The target was a homing endonuclease LAGLIDADG domain-containing protein from Candidatus Pacearchaeota, or possibly one domain of it, with the sequence: MKLKPSAKMKRRYLLIRGGKKDIENAILDYIGILGWANSSPYFVGQKGKEWILAVNRKELDRVKASFAVYPEKIEVIKVSGTLRGIK

The starting binder was an antibody Fv: VH: QVQLVQSGAEVKKPGSSVKVSCKASGYTFTKFAINWVRQAPGQGLEYLGIILPAVDGPNYNEKFKGRVTITADKSTSTAYMELSSLRSEDTAVYYCARRPPFLSKKNKYKYVWGQGTMVTVSS VL: DVVMTQSPLSLPVTLGQPASISCRSSQSLQFSEEYIFLYWFQQRPGQSPRRLIYQASIRDSGVPDRFSGSGSGTDFTLKISRVEAEDVGVYYCMQAADLSPTFGQGTKLEIK

In silico complex, binder last:
């Protein structure tokens, strides 16, 4: 498989209220192992009791959908194209 | 109680299209994805696609890409599957099914299936 | 696509005897030690499918304990410890490792 030179992942940052494990499970449950790989979720850190999650921009809607359908409450507080914007 | 009620049987000619409805009740429609699966007579289960009504962004089995369209109407809690350019090998029972979350620690949701819709394609 | 391969495709069994159904996936269905994206379904004659097992080994509610699932990675097994008349039907494995699941071919269980 050959990738184009410009195929670089751009990220979006989500500020999320919810358990870290619940966030992981929601993504895995809805979009599976391949969706996990495509969205490349990464916990950057915390802001108080909320998690900062970086995901592939192209998969943002699927990640948000995962939280919307998960039985435990996962609330997206804020979305930003920059980490600075999460603050 | 959770229920998926599908539209009635259809007899179609080759080259036409069919649209099967799946009315959901007993739960919050936007909280669960709806899968579509078919089963030709005497054959196994074949996946067509999935939709999450909250996002209205279906994902399709590549075998059917270009022929299948899956939609959801949130106002009526109804999912739809349309298959175009019908052939005789598309004769099957078509099922909708509500996909449960299975990784949740509080998971008590069941996989719920519609009753099936027989689609017969013959000249 | 993840290809799911079942064996045997036909399984005649004497009442009261054990039955075993194998399912192999073309890719690993395991994400870490905790997450196995493999389901088992039963379809009795004339009925819609019914989920028996999720995460390879966890029985759905109301499923008798004579049904058990096992396996990891790419190799999975459904076992029935003592086959009963009501167990007649077709058994399917299904992968849920992405939004586009695929099924095995089915194993038809019959009483001989």

Residues are numbered sequentially along each chain, without an antibody numbering scheme. Binder residues carry the prefix VH or VL, and unprefixed residues belong to the target. All structures and changes in binding were computed, and none was measured experimentally.

The site comprised helical residues from Lys21 to Leu34 and from Asp61 to Val69, together with the loop from Tyr70 to Glu72. In the starting model, CDR-H3 engaged Asp29 and this loop, while CDR-H2 lay against Tyr30, Ala65 and Val69. CDR-L1 covered Leu28 and Ile33 and made polar contacts with Lys21 and Asn25, and CDR-L3 paired with the backbone of Ile33 and Leu34. Each mutant was made from the best design so far and compared with it.

The first mutant, VH R99F, scored below the starting design. VH Arg99, in CDR-H3, had formed a salt bridge with Asp29 and a hydrogen bond to its backbone, neither of which a phenyl ring can supply. Their loss was a plausible cause, but the mutant could not be placed reliably on the target, so its contacts remained unknown.

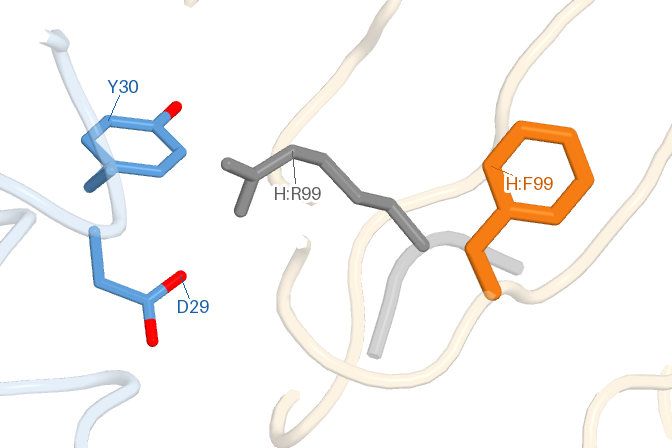
VH R99F, overlaid on the earlier design's pose beside Asp29 and Tyr30, with the old side chain in gray, the new one in orange and target residues in blue. Each close-up shows one of several predicted models, with close polar atoms joined by dashes; some don't hold up in repeat predictions, and the text doesn't count them.

With VH N59E + VL L29F, computed binding stayed about the same. VH Asn59, in CDR-H2, had only grazed Arg62, whereas the glutamate formed a salt bridge with it. VL position 29 remained at the fringe of Ile33, and VH Lys106 stopped packing against Glu72. The new charge pair thus came with no net gain, and neither substitution was kept.

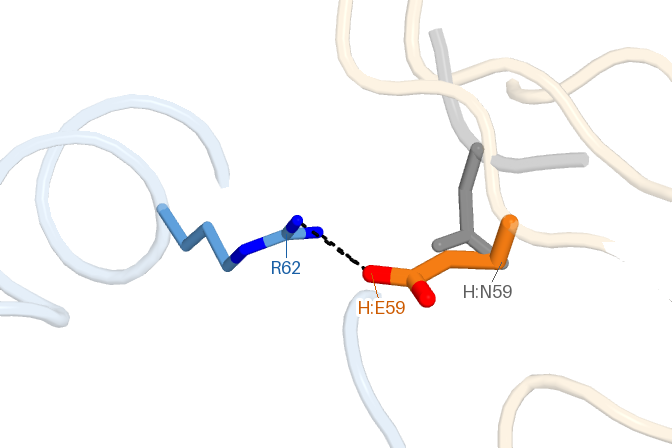
VH N59E beside target Arg62.

VL L99Q also ranked about level with the starting design and was set aside. The leucine, in CDR-L3, had rested against Tyr30, Ile31 and Arg62. Glutamine retained only the packing with Tyr30 but added a hydrogen bond to that residue's backbone, which suggested a roughly even exchange of nonpolar for polar contact.

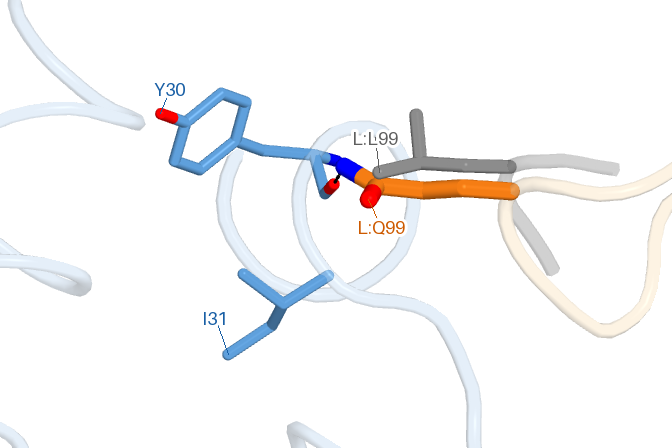
VL L99Q near Tyr30 and Ile31, with the earlier binder overlaid on the mutant's pose.

VH K31S + VH R99E was predicted to weaken binding. VH Lys31, in CDR-H1, had hydrogen-bonded to the backbone of Ala68 and lain against Val69, while VH Arg99 had paired with Asp29. No trustworthy arrangement of the mutant complex emerged. Serine has less reach than lysine, and glutamate might repel Asp29. The effects could not be separated, although the result agreed with VH R99F in suggesting a need for the arginine.

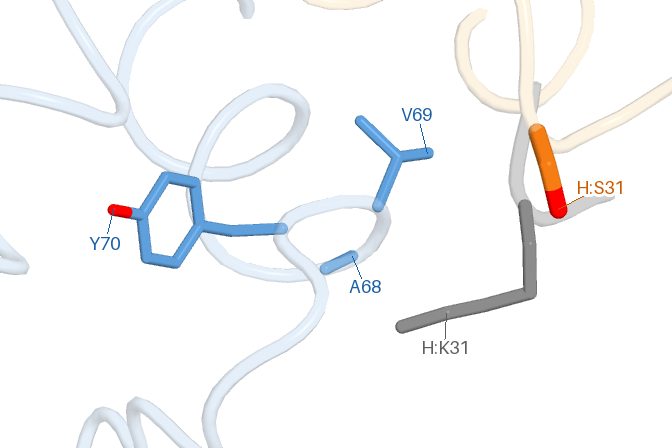
VH K31S with target Ala68, Val69 and Tyr70.

VL L99E left computed binding essentially unchanged, and the starting design remained the best so far. Glutamate kept the leucine's contact with Ile31, gave up Tyr30 and met Arg62 through a salt bridge. As with glutamine, a polar interaction appeared to compensate for lost packing, as might be expected where the target offers both charged and nonpolar groups.

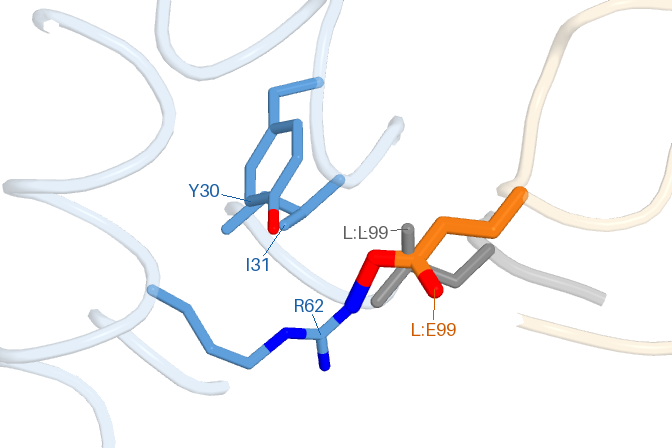
VL L99E among Tyr30, Ile31 and Arg62.

VH G57L scored far above the starting design and became the best design so far. Glycine at this CDR-H2 position had made no persistent contact with the target, whereas leucine packed against Arg62. Arginine carries its charge at the end of an aliphatic stem, which can support a hydrophobic neighbour. The gain probably came from covering this surface, although replacing a flexible glycine may also have steadied the loop.

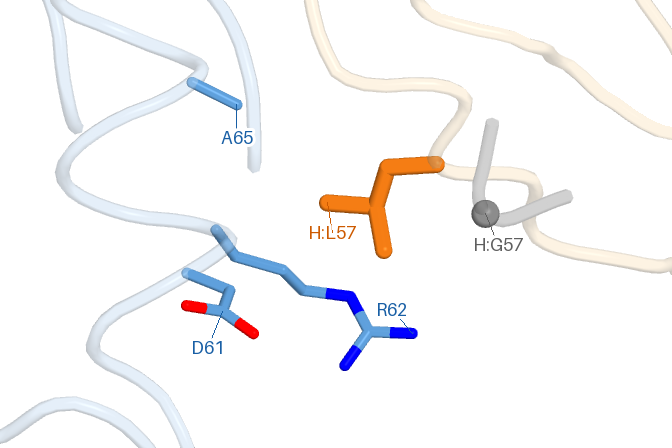
VH G57L facing Asp61, Arg62 and Ala65.

On this new background, VL D98F ranked worse. Both aspartate and phenylalanine touched Leu34 from CDR-L3, but the neighbouring VL Ala97 lost its backbone hydrogen bond with Leu34. VH Leu103 also lost its backbone bond to Asp29, and VH Ser104 left Pro71. New contacts from CDR-H1 to Tyr70 and Pro71 evidently did not compensate. The bulky ring may have shifted the whole Fv on the site.

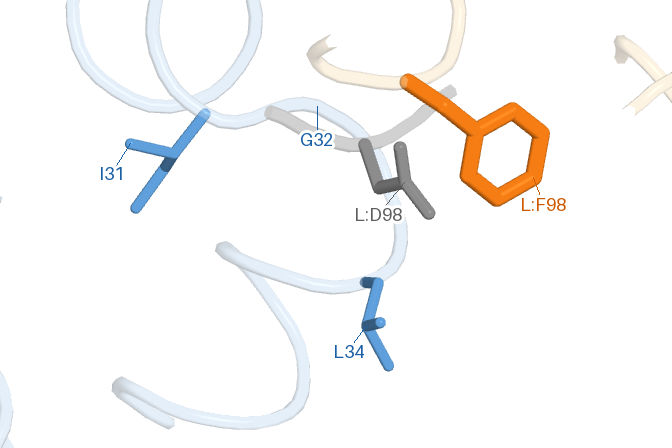
VL D98F alongside Ile31, Gly32 and Leu34.

Computed binding also went down with VL A96S + VL D98F. VL Ala96 had brushed Gly32, while the serine had no stable partner, and the phenylalanine again lay against Leu34. VH Pro101 gained contact with Tyr70, and VH Leu52 lost Ala65. As in the preceding mutant, VL Ala97 lost its bond to Leu34 and VH Ser104 its contact with Pro71, implicating the shared phenylalanine. Neither mutant was carried forward.

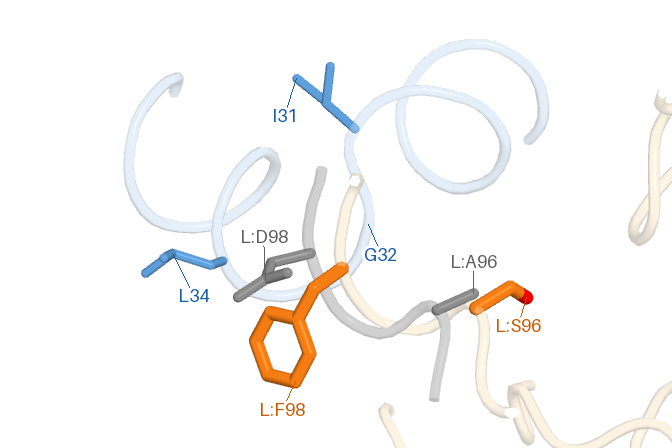
VL A96S + VL D98F alongside Ile31, Gly32 and Leu34.

VH F102T was predicted to strengthen binding and joined VH G57L in the best design so far. The phenylalanine, in CDR-H3, had engaged Asp29 only through its backbone. Threonine preserved that bond and added one from its hydroxyl, a good donor for a carboxylate, which probably explained the gain. Meanwhile, VH Arg99 lost its salt bridge with Asp29 and gained a hydrogen bond to the backbone of Tyr30, so the salt bridge itself seemed dispensable in this setting.

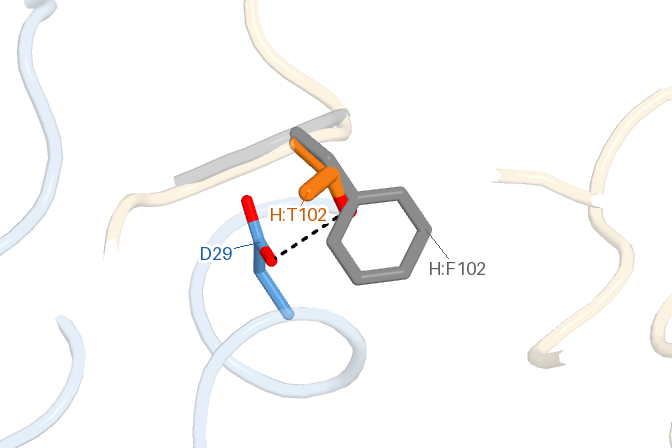
VH F102T next to target Asp29.

VL A97L made no appreciable difference to the ranking and was not retained. The backbone hydrogen bonds with Ile33 and Leu34 persisted, and the larger side chain extended its packing from Ile33 to Leu34 as well. This CDR-L3 position appeared to contribute mainly through its main chain, which alanine already presented adequately.

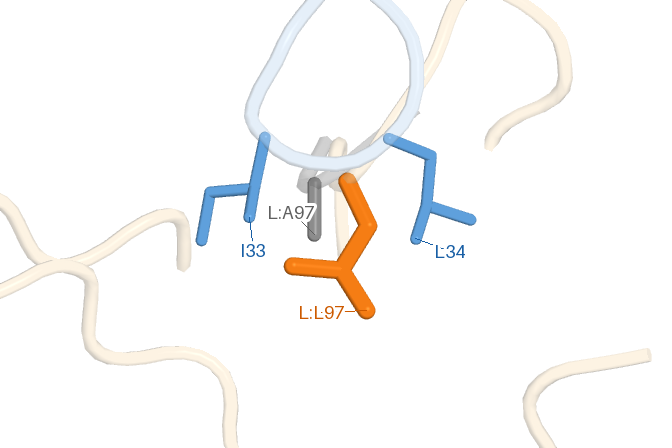
VL A97L with Ile33 and Leu34.

The mutant VL Y35F + VL L99E was expected to be a weaker binder than the best design so far. Without its hydroxyl, VL residue 35 in CDR-L1 lay against Asn25 and Leu28 but no longer hydrogen-bonded to Lys21 and Asn25. VL Glu99 again gave up Tyr30 and paired with Arg62, which lost its hydrogen bond with VH Asn59. Because VL L99E alone had been neutral, the missing hydroxyl was the likelier cause, although that comparison came from an earlier background.

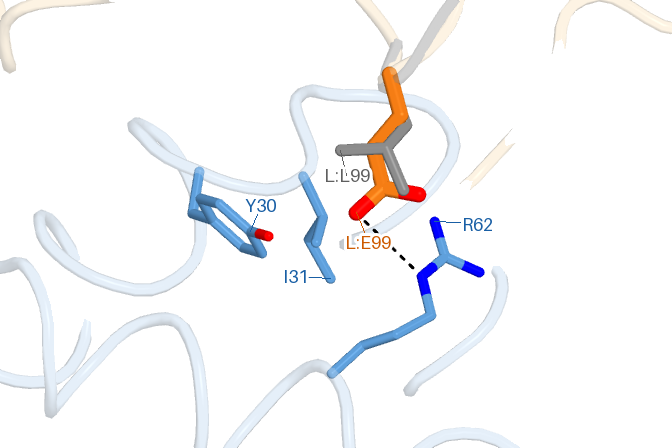
VL L99E in the double mutant, with Tyr30, Ile31 and Arg62.

VH L57H scored below the best design so far, and the leucine was kept. Where leucine had packed against Arg62, histidine found no lasting contact. Its flat, more polar ring presumably suited the arginine stem less well. Together with the result for glycine, this suggested that the position rewarded aliphatic packing more than the mere presence of a side chain.

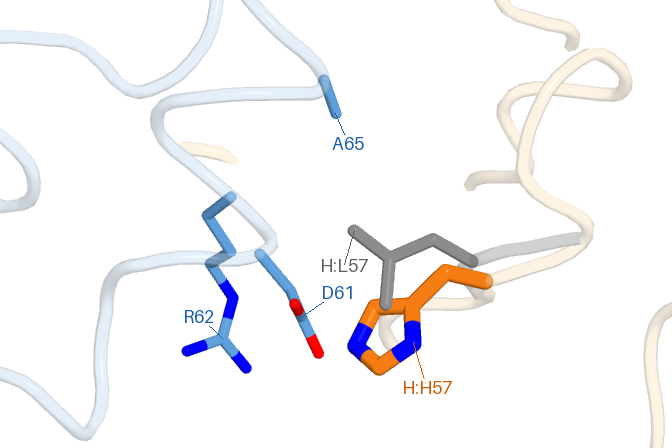
VH L57H facing Asp61, Arg62 and Ala65.

After VH S104Y, computed binding was much as before, so the serine stayed. This CDR-H3 residue already contacted Tyr70 and Pro71 and hydrogen-bonded to Glu72. Tyrosine did the same and also leaned on Glu72, while VH Lys106 ceased to do so. The ring may simply have taken over surface that a neighbour had covered.

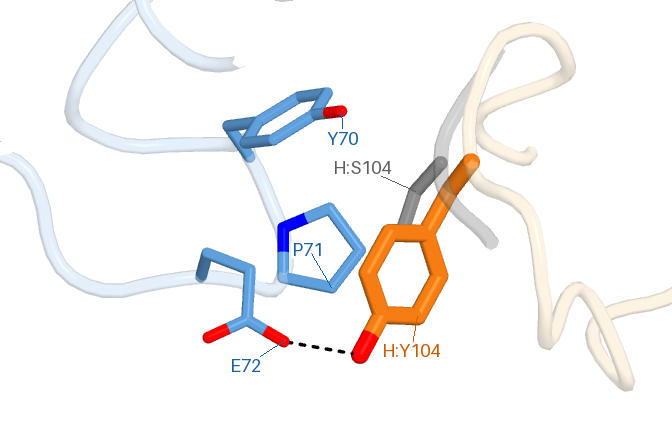
VH S104Y beside Tyr70, Pro71 and Glu72.

VH L52V + VL F31L ranked far better, and both substitutions were carried forward. In CDR-H2, valine kept the leucine's contacts with Tyr30, Ala65 and Val69. In CDR-L1, leucine kept the phenylalanine's contacts with Leu28 and Ile33 but no longer reached Trp36. Elsewhere, VH Val55 came to rest on Ala65 and VH Leu57 on Asp61. Smaller hydrophobic side chains may have let CDR-H2 settle closer to the helix, but neither substitution was tested alone, so the gain could be assigned only to the pair.

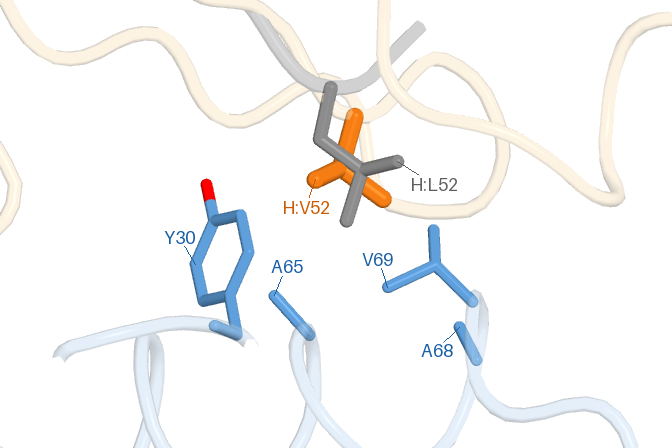
VH L52V with Tyr30, Ala65, Ala68 and Val69.

VH F32I scored on a par with the best design so far and was not adopted. Phenylalanine and isoleucine both made only glancing contact with Val69, consistent with a peripheral role for this CDR-H1 position. VH Arg99 lost its packing against Tyr30 and VL Leu99 its packing against Arg62, without evident cost.

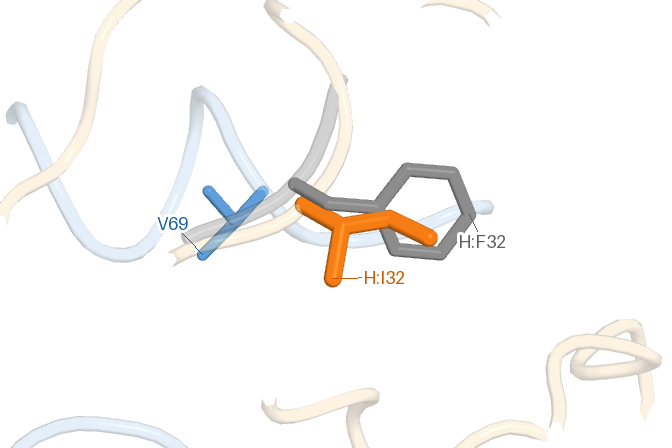
VH F32I near target Val69.

The best design overall was VH L52V + VH G57L + VH F102T + VL F31L, which ranked far better than the start and had a confidently predicted interface. Its sequence was: VH: QVQLVQSGAEVKKPGSSVKVSCKASGYTFTKFAINWVRQAPGQGLEYLGIIVPAVDLPNYNEKFKGRVTITADKSTSTAYMELSSLRSEDTAVYYCARRPPTLSKKNKYKYVWGQGTMVTVSS VL: DVVMTQSPLSLPVTLGQPASISCRSSQSLQLSEEYIFLYWFQQRPGQSPRRLIYQASIRDSGVPDRFSGSGSGTDFTLKISRVEAEDVGVYYCMQAADLSPTFGQGTKLEIK

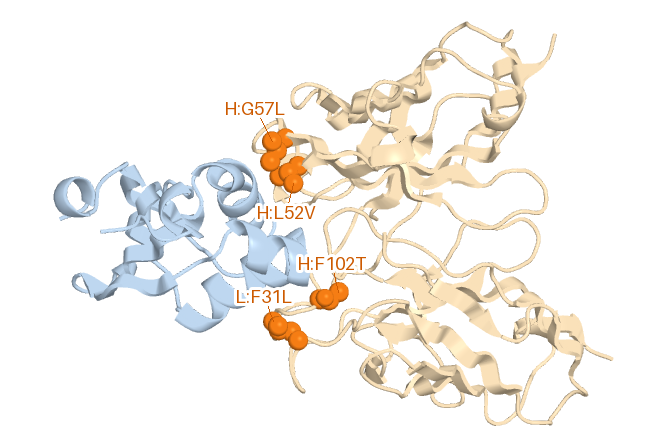
The final complex, with the target in pale blue, the binder in pale orange and side chains that differ from the start as orange spheres.

Taken together, the predictions favored a binder that surrounded Asp29 with hydrogen-bond donors and covered the neighbouring helical surfaces with medium-sized aliphatic side chains. The donors came from the hydroxyl of VH Thr102, the backbones of VH Thr102 and VH Leu103, and VH Arg99, which reached the main chain of Asp29 and Tyr30. Leucine was preferred at VH position 57, against Asp61 and Arg62. VH Val52, on Tyr30, Ala65 and Val69, was favored jointly with VL Leu31, on Leu28 and Ile33. The models also supported keeping the backbone pairing of VL Ala97 with Ile33 and Leu34 and, less directly, the hydroxyl of VL Tyr35 beside Lys21 and Asn25.

The predictions argued against replacing VH Arg99 with an aromatic or, probably, an acidic residue, against glycine or histidine at VH position 57, and against phenylalanine at VL position 98. VL positions 97 and 99 and VH positions 32 and 104 tolerated the single substitutions tried, but an added contact at such positions was not enough to raise computed binding.